# Interface edits in a minibinder against the acetolactate synthase 2 small subunit

The binder covers an exposed strand of the acetolactate synthase 2 small subunit from Gammaproteobacteria, together with a neighbouring helix and adjoining loops. This surface combines free backbone groups, a hydrophobic patch and a rim of charged side chains.

Target sequence: MAHYQLTIKANKRPETLERILRVIRHRGFEVKSLNVEENDTVFDLKLTLTSQRPLSLLTHQLDKLFDVIEIN

Starting design, 91 residues: GPTRFRAEAGGKTFTVPVRVVREPDGPRAVFTLRVRDRETGSLVVVNVRARVENAANRFRQILRFPLRDRGADIEAIVRLFEAAVEEQLGQ

Backbone model:
């Protein structure tokens, strides 16, 4: 069981947050905490996650989402 | 201070503190959701700062994530949230 911290910057579209959270769960990651900050143009998300899977499996899928701008 | 409301979902209750913070470019709703994921039993803590006009949709999206198909009346809970935001805006 590994613990990860992840920061995502994404475009502010109505479905963006739900889509990101769905990908996280479908790839076998559990969300422990989420901070969402919405500004004029973007979402800034800070997450803590747990999983038995390597984080790269999640970040590769998140990078495919059109609205995801940056992952750190 | 914040306006708090209590809701029930999946057989468990939770309390949501809601504040409105006024910013130069418009008011923001600030709220915290502490819910247990029905599948894992783990506590999920979500903190949100969103523009007031978007806040109900953000709240709805976050509720659906841990409570998907677990007997929760999501729209009833969203109406409680909306009432709390309105009360804060009147302050």
């Amino acid at each position: 069981m590994a613990h990860y911290q992840l920061t995502i910057k994404a475009n502010k579209r109505p479905e963006t947050l739900e889509r990101i959270l769905r990908v996280i769960r479908h790839r076998g990651f559990e969300v422990k905490s989420l901070n969402v900050e919405e500004n004029d143009t973007v979402f800034d998300l800070k997450l803590t996650l747990t999983s038995q899977r390597p984080l790269s499996l999640l970040t590769h899928q998140l990078d495919k989402l059109f609205d995801v701008i940056e992952i750190n | 201070g914040p306006t708090r409301f209590r809701a029930e979902a999946g057989g468990k209750t939770f309390t949501v503190p809601v504040r409105v913070v006024r910013e130069p470019d418009g008011p923001r709703a600030v709220f915290t959701l502490r819910v247990r994921d029905r599948e894992t039993g783990s506590l999920v803590v979500v903190n949100v700062r969103a523009r007031v006009e978007n806040a109900a949709n953000r709240f709805r999206q976050i509720l659906r994530f841990p409570l998907r198909d677990r007997g929760a009346d999501i729209e009833a809970i969203v109406r409680l949230f909306e009432a709390a935001v309105e009360e804060q805006l009147g302050q």

The binder's fourth strand pairs with the backbone of target K32, L34, V36 and E38, while its first helix lies against target L17, L21 and F43. All structures and binding outcomes here are computed, not measured. Each variant is built on and compared with the template, meaning the best design so far. Residues belong to the binder unless labelled as the target's.

## F65->N

Placing asparagine at this first-helix position greatly reduces predicted binding. F65 rests against target L21, R25 and V31, and its backbone hydrogen-bonds to that arginine. The variant yields no reliable bound structure, so its contacts cannot be read, but a small polar amide is probably a poor substitute for the ring on this largely nonpolar patch.

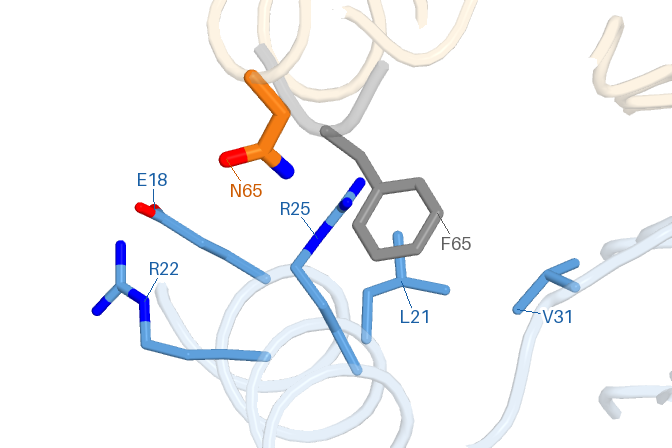
F65->N, with the old side chain in gray, the new one in orange, and target E18, L21, R22, R25 and V31 in blue. Only one of the repeated predictions is pictured each time, with dashes for its possible hydrogen bonds; the text follows the consensus of the predictions, so the two can differ.

## V48->I

With V48->I in the fourth strand, predicted binding is reduced. Valine and isoleucine both touch target V36, and both generally suit strands. The contacts leave the cost of the extra carbon unexplained.

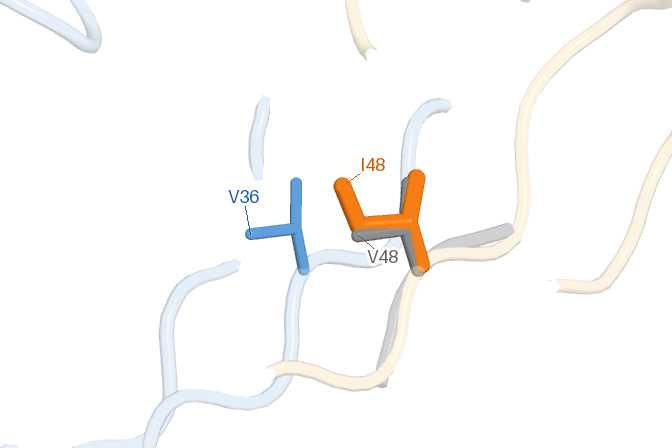
V48->I beside target V36.

## N54->R

The first-helix edit N54->R reduces predicted binding. N54 lies against target E38 and hydrogen-bonds to it. Arginine forms a salt bridge there instead, but also brings positive charge near target K12, which may offset the attraction.

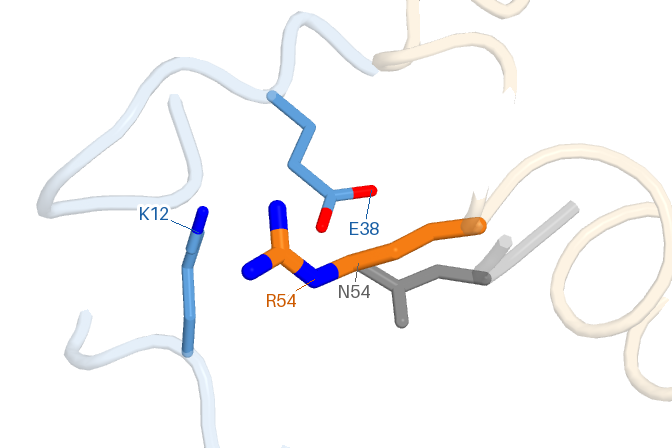
N54->R with target K12 and E38.

## V48->Y

Tyrosine at position 48 leaves predicted binding essentially unchanged, and the template keeps valine. The ring retains contact with target V36, reaches target L17 and E38, and hydrogen-bonds to the latter. Losses elsewhere may cancel these gains: T40 separates from target E30, and N54 no longer packs against target E38.

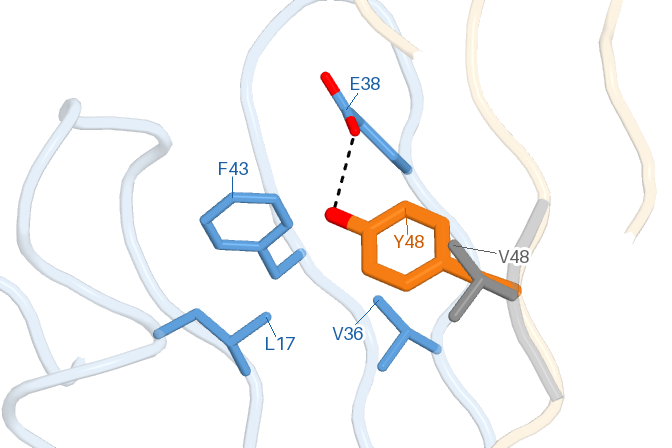
V48->Y among target L17, V36, E38 and F43.

## V48->L

V48->L gives a variant with reduced predicted binding. Leucine still meets target V36, but T40 loses target E30 and A50 loses target E38. A larger side chain here may unsettle the fit, and leucine, unlike tyrosine, adds no compensating contacts.

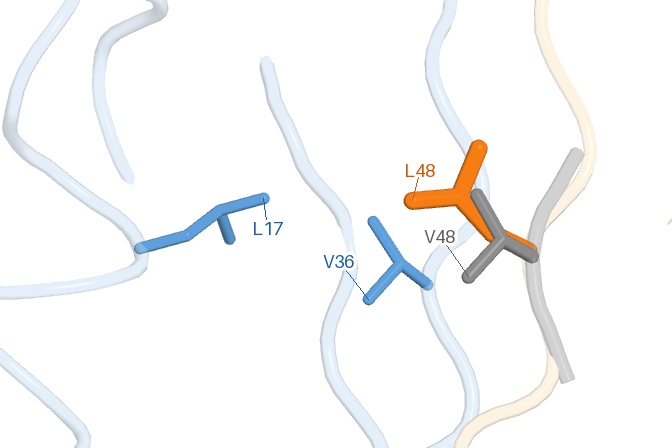
V48->L with target L17 and V36.

## V45->Y

Another fourth-strand edit, V45->Y, greatly improves predicted binding, and the variant becomes the template. The backbone hydrogen bonds to target K32 and L34 persist, and the ring adds packing against target S33. On the helix, Q61 gains contact with target E18. Aromatic residues often lie well across paired strands, which may help seat this version of the binder.

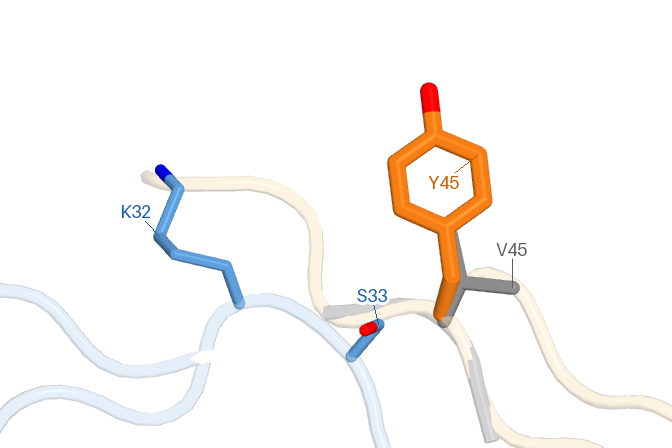
V45->Y alongside target K32 and S33.

## R68->Q

After the loop edit R68->Q, predicted binding is about the same, so R68 stays. In the template, R68 presses against target R25 despite their shared positive charge, whereas glutamine only grazes it. Relief from repulsion and loss of packing plausibly balance.

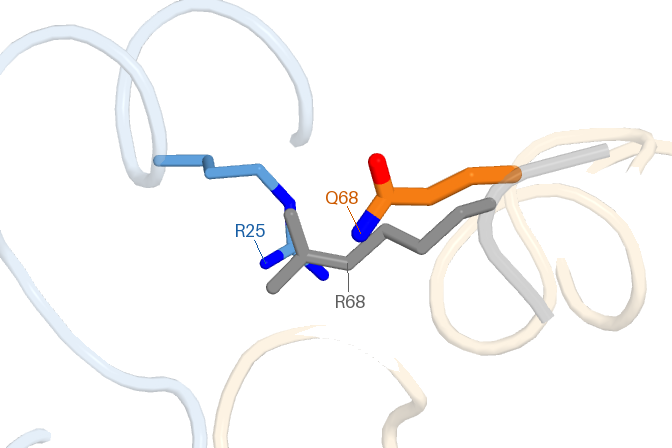
R68->Q near target R25.

## F65->L

Leucine in place of F65 sharply reduces predicted binding. It contacts target L17 and E18 instead of target L21, R25 and V31, and the backbone hydrogen bond disappears. Although some contacts form elsewhere, Y45 loses target S33 and Q61 loses its packing with target E18. Hydrophobicity alone appears insufficient at position 65, where a ring's reach and flat shape probably matter.

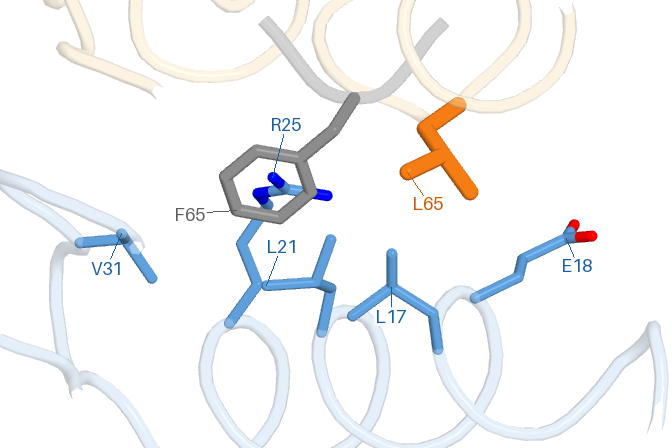
F65->L with target L17, E18, L21, R25 and V31.

## R68->Y

When R68 becomes tyrosine, predicted binding is reduced. The repulsion from target R25 goes, but so does the packing, and tyrosine finds no stable partner. Y45 also loses target S33 and I62 loses target L17. These losses may outweigh new contacts made by E39, V44 and N47.

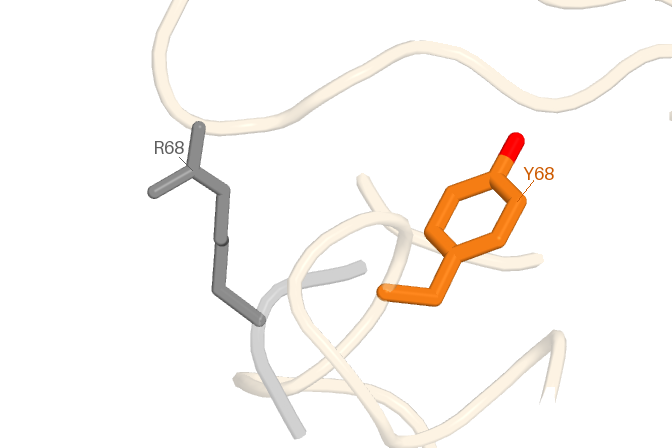
R68->Y, with the old binder overlaid on the new pose and no target residue near enough to draw.

## N57->S

N57->S in the first helix leaves predicted binding effectively unchanged and is not carried forward. Asparagine only brushes target P14, and serine makes no lasting contact, so there seems to be little to lose in this template.

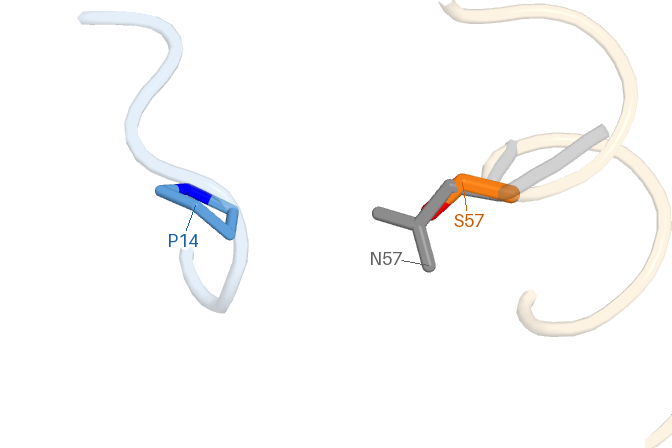
N57->S near target P14.

## V44->W

Introducing tryptophan at position 44 of the fourth strand strongly reduces predicted binding. Valine makes only glancing contact with target V31 and K32. Tryptophan packs against that lysine, but the salt bridge from D37 to target R25 breaks, and Q61 trades packing with target E18 for target P14. The bulky ring may shift the surrounding interface.

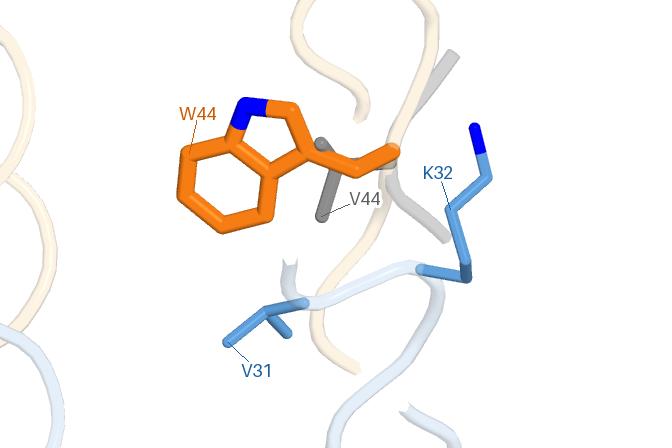
V44->W beside target V31 and K32.

## F65->Y

F65->Y improves predicted binding and enters the template. Tyrosine preserves the packing with target L21, R25 and V31, as well as the backbone hydrogen bond to the arginine. It adds a hydrogen bond to the backbone of target V31, presumably through its hydroxyl. Nearby, I62 reaches target L34 and R64 forms a salt bridge with target E18, although D69 brings a like charge near that glutamate. The likely advantage is a polar anchor gained without giving up the ring.

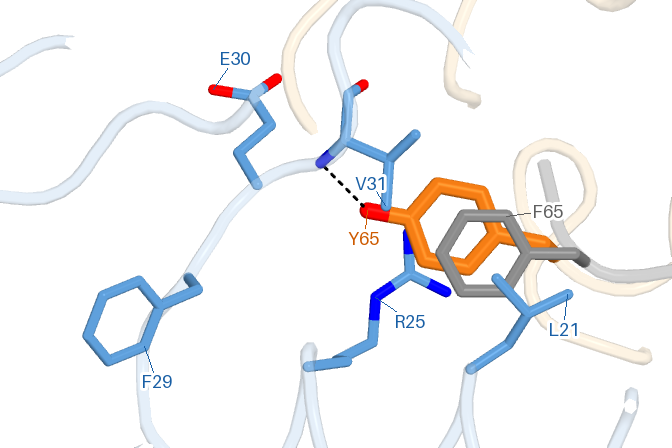
F65->Y with target L21, R25, F29, E30 and V31.

## R58->I

With isoleucine replacing R58 in the first helix, predicted binding is improved, and the edit is kept. Arginine forms a salt bridge with target E38, hydrogen-bonds to the backbone of target K12 and touches target F43. Isoleucine gives up both polar interactions and sits against target L17 and F43, while Q61 gains contacts with target E15 and T16. Burying a charge is costly, so a compact nonpolar side chain may suit this hydrophobic site better.

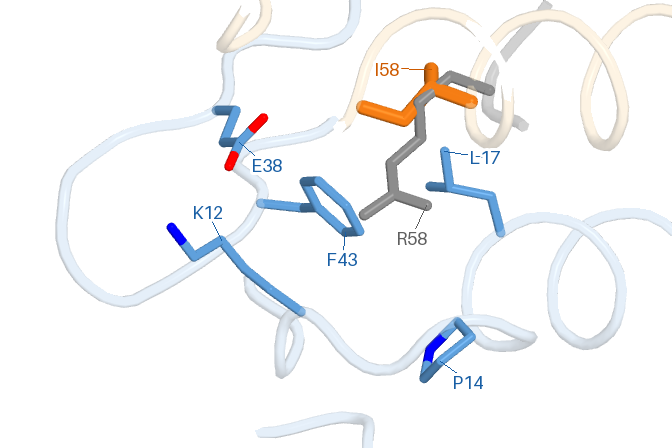
R58->I among target K12, P14, L17, E38 and F43.

## Y45->V

Reverting Y45 to valine leaves predicted binding roughly unchanged, and the template retains tyrosine. Packing with target S33 is lost, but the backbone pairing with target K32 and L34 holds. Given the large earlier gain from V45->Y, the ring's value appears to depend on context: with Y65 and I58 present, the interface may rely on it less.

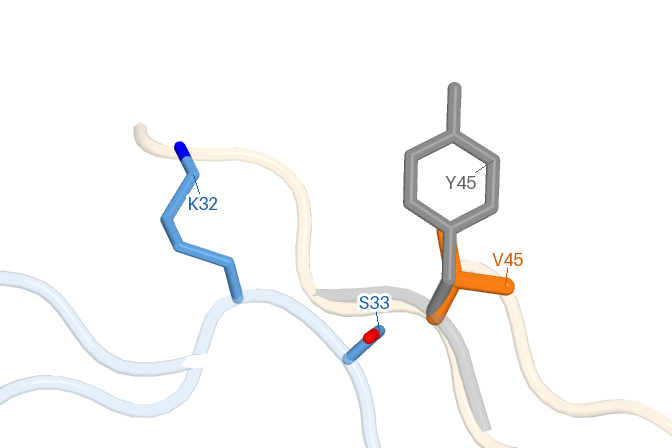
Y45->V alongside target K32 and S33.

## V44->E

The V44->E variant shows greatly reduced predicted binding. Where valine makes only light contact, glutamate gains both a salt bridge and a backbone hydrogen bond with target K32. However, T40 loses target E30, and D37 loses its salt bridge to target R25. Tryptophan at position 44 breaks the same bridge, suggesting that closer engagement here disturbs more valuable contacts nearby.

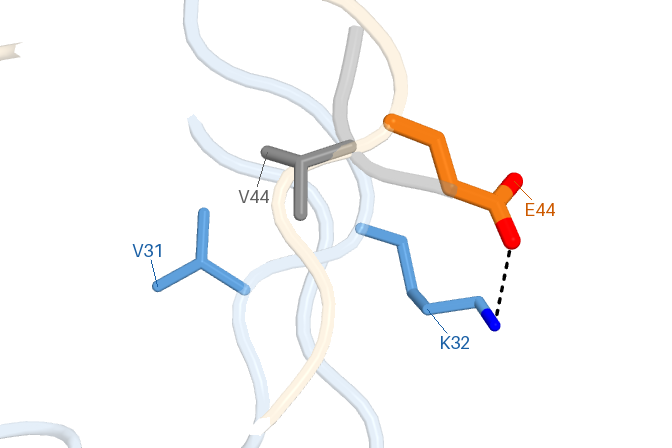
V44->E beside target V31 and K32.

## N54->R on the updated template

This time N54->R leaves predicted binding about unchanged, and N54 is retained. Arginine keeps the packing with target E38 but loses the hydrogen bond, forms no salt bridge and again approaches target K12. I58 gains contact with target E38, while N57 loses a hydrogen bond to target P14. The earlier penalty may be absent because neighbouring position 58 is no longer positive, though the templates also differ elsewhere.

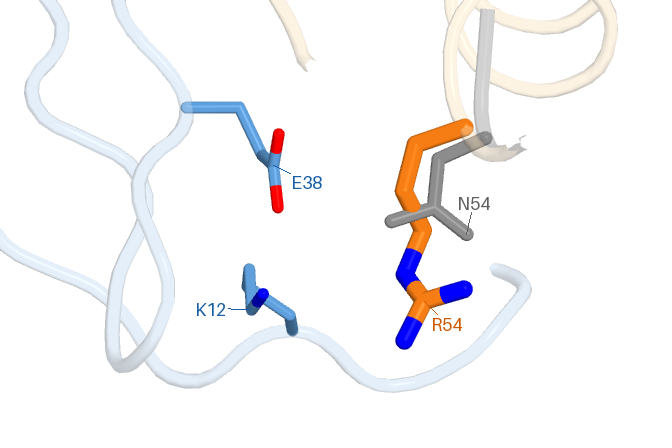
N54->R on the updated template, with target K12 and E38.

## The final design

The best design combines V45->Y, F65->Y and R58->I. Its predicted binding is greatly improved over the start, and its interface is modelled with confidence.

Final sequence: GPTRFRAEAGGKTFTVPVRVVREPDGPRAVFTLRVRDRETGSLVYVNVRARVENAANIFRQILRYPLRDRGADIEAIVRLFEAAVEEQLGQ

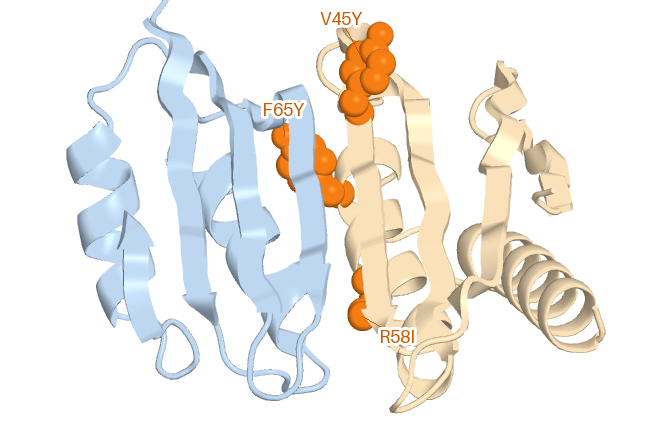
The final complex, with the target in pale blue, the binder in pale orange and side chains that differ from the start as orange spheres.

## What this target wants from a binder

The predictions favor a strand that pairs with the target backbone through positions 45, 47 and 49, beside a helix that covers the hydrophobic patch. On that helix they favor an aromatic ring at 65, preferably tyrosine, and a nonpolar residue such as isoleucine at 58, with Q61 and I62 contacting the surface in between. Valine suffices at 48, and tyrosine at 45 is helpful or neutral depending on the rest of the design.

The predictions argue against asparagine or leucine at 65, isoleucine or leucine at 48, and tyrosine at 68, while arginine at 54 offers no gain. They favor keeping valine at 44, where tryptophan and glutamate each gain local contact but lose the salt bridge between D37 and target R25.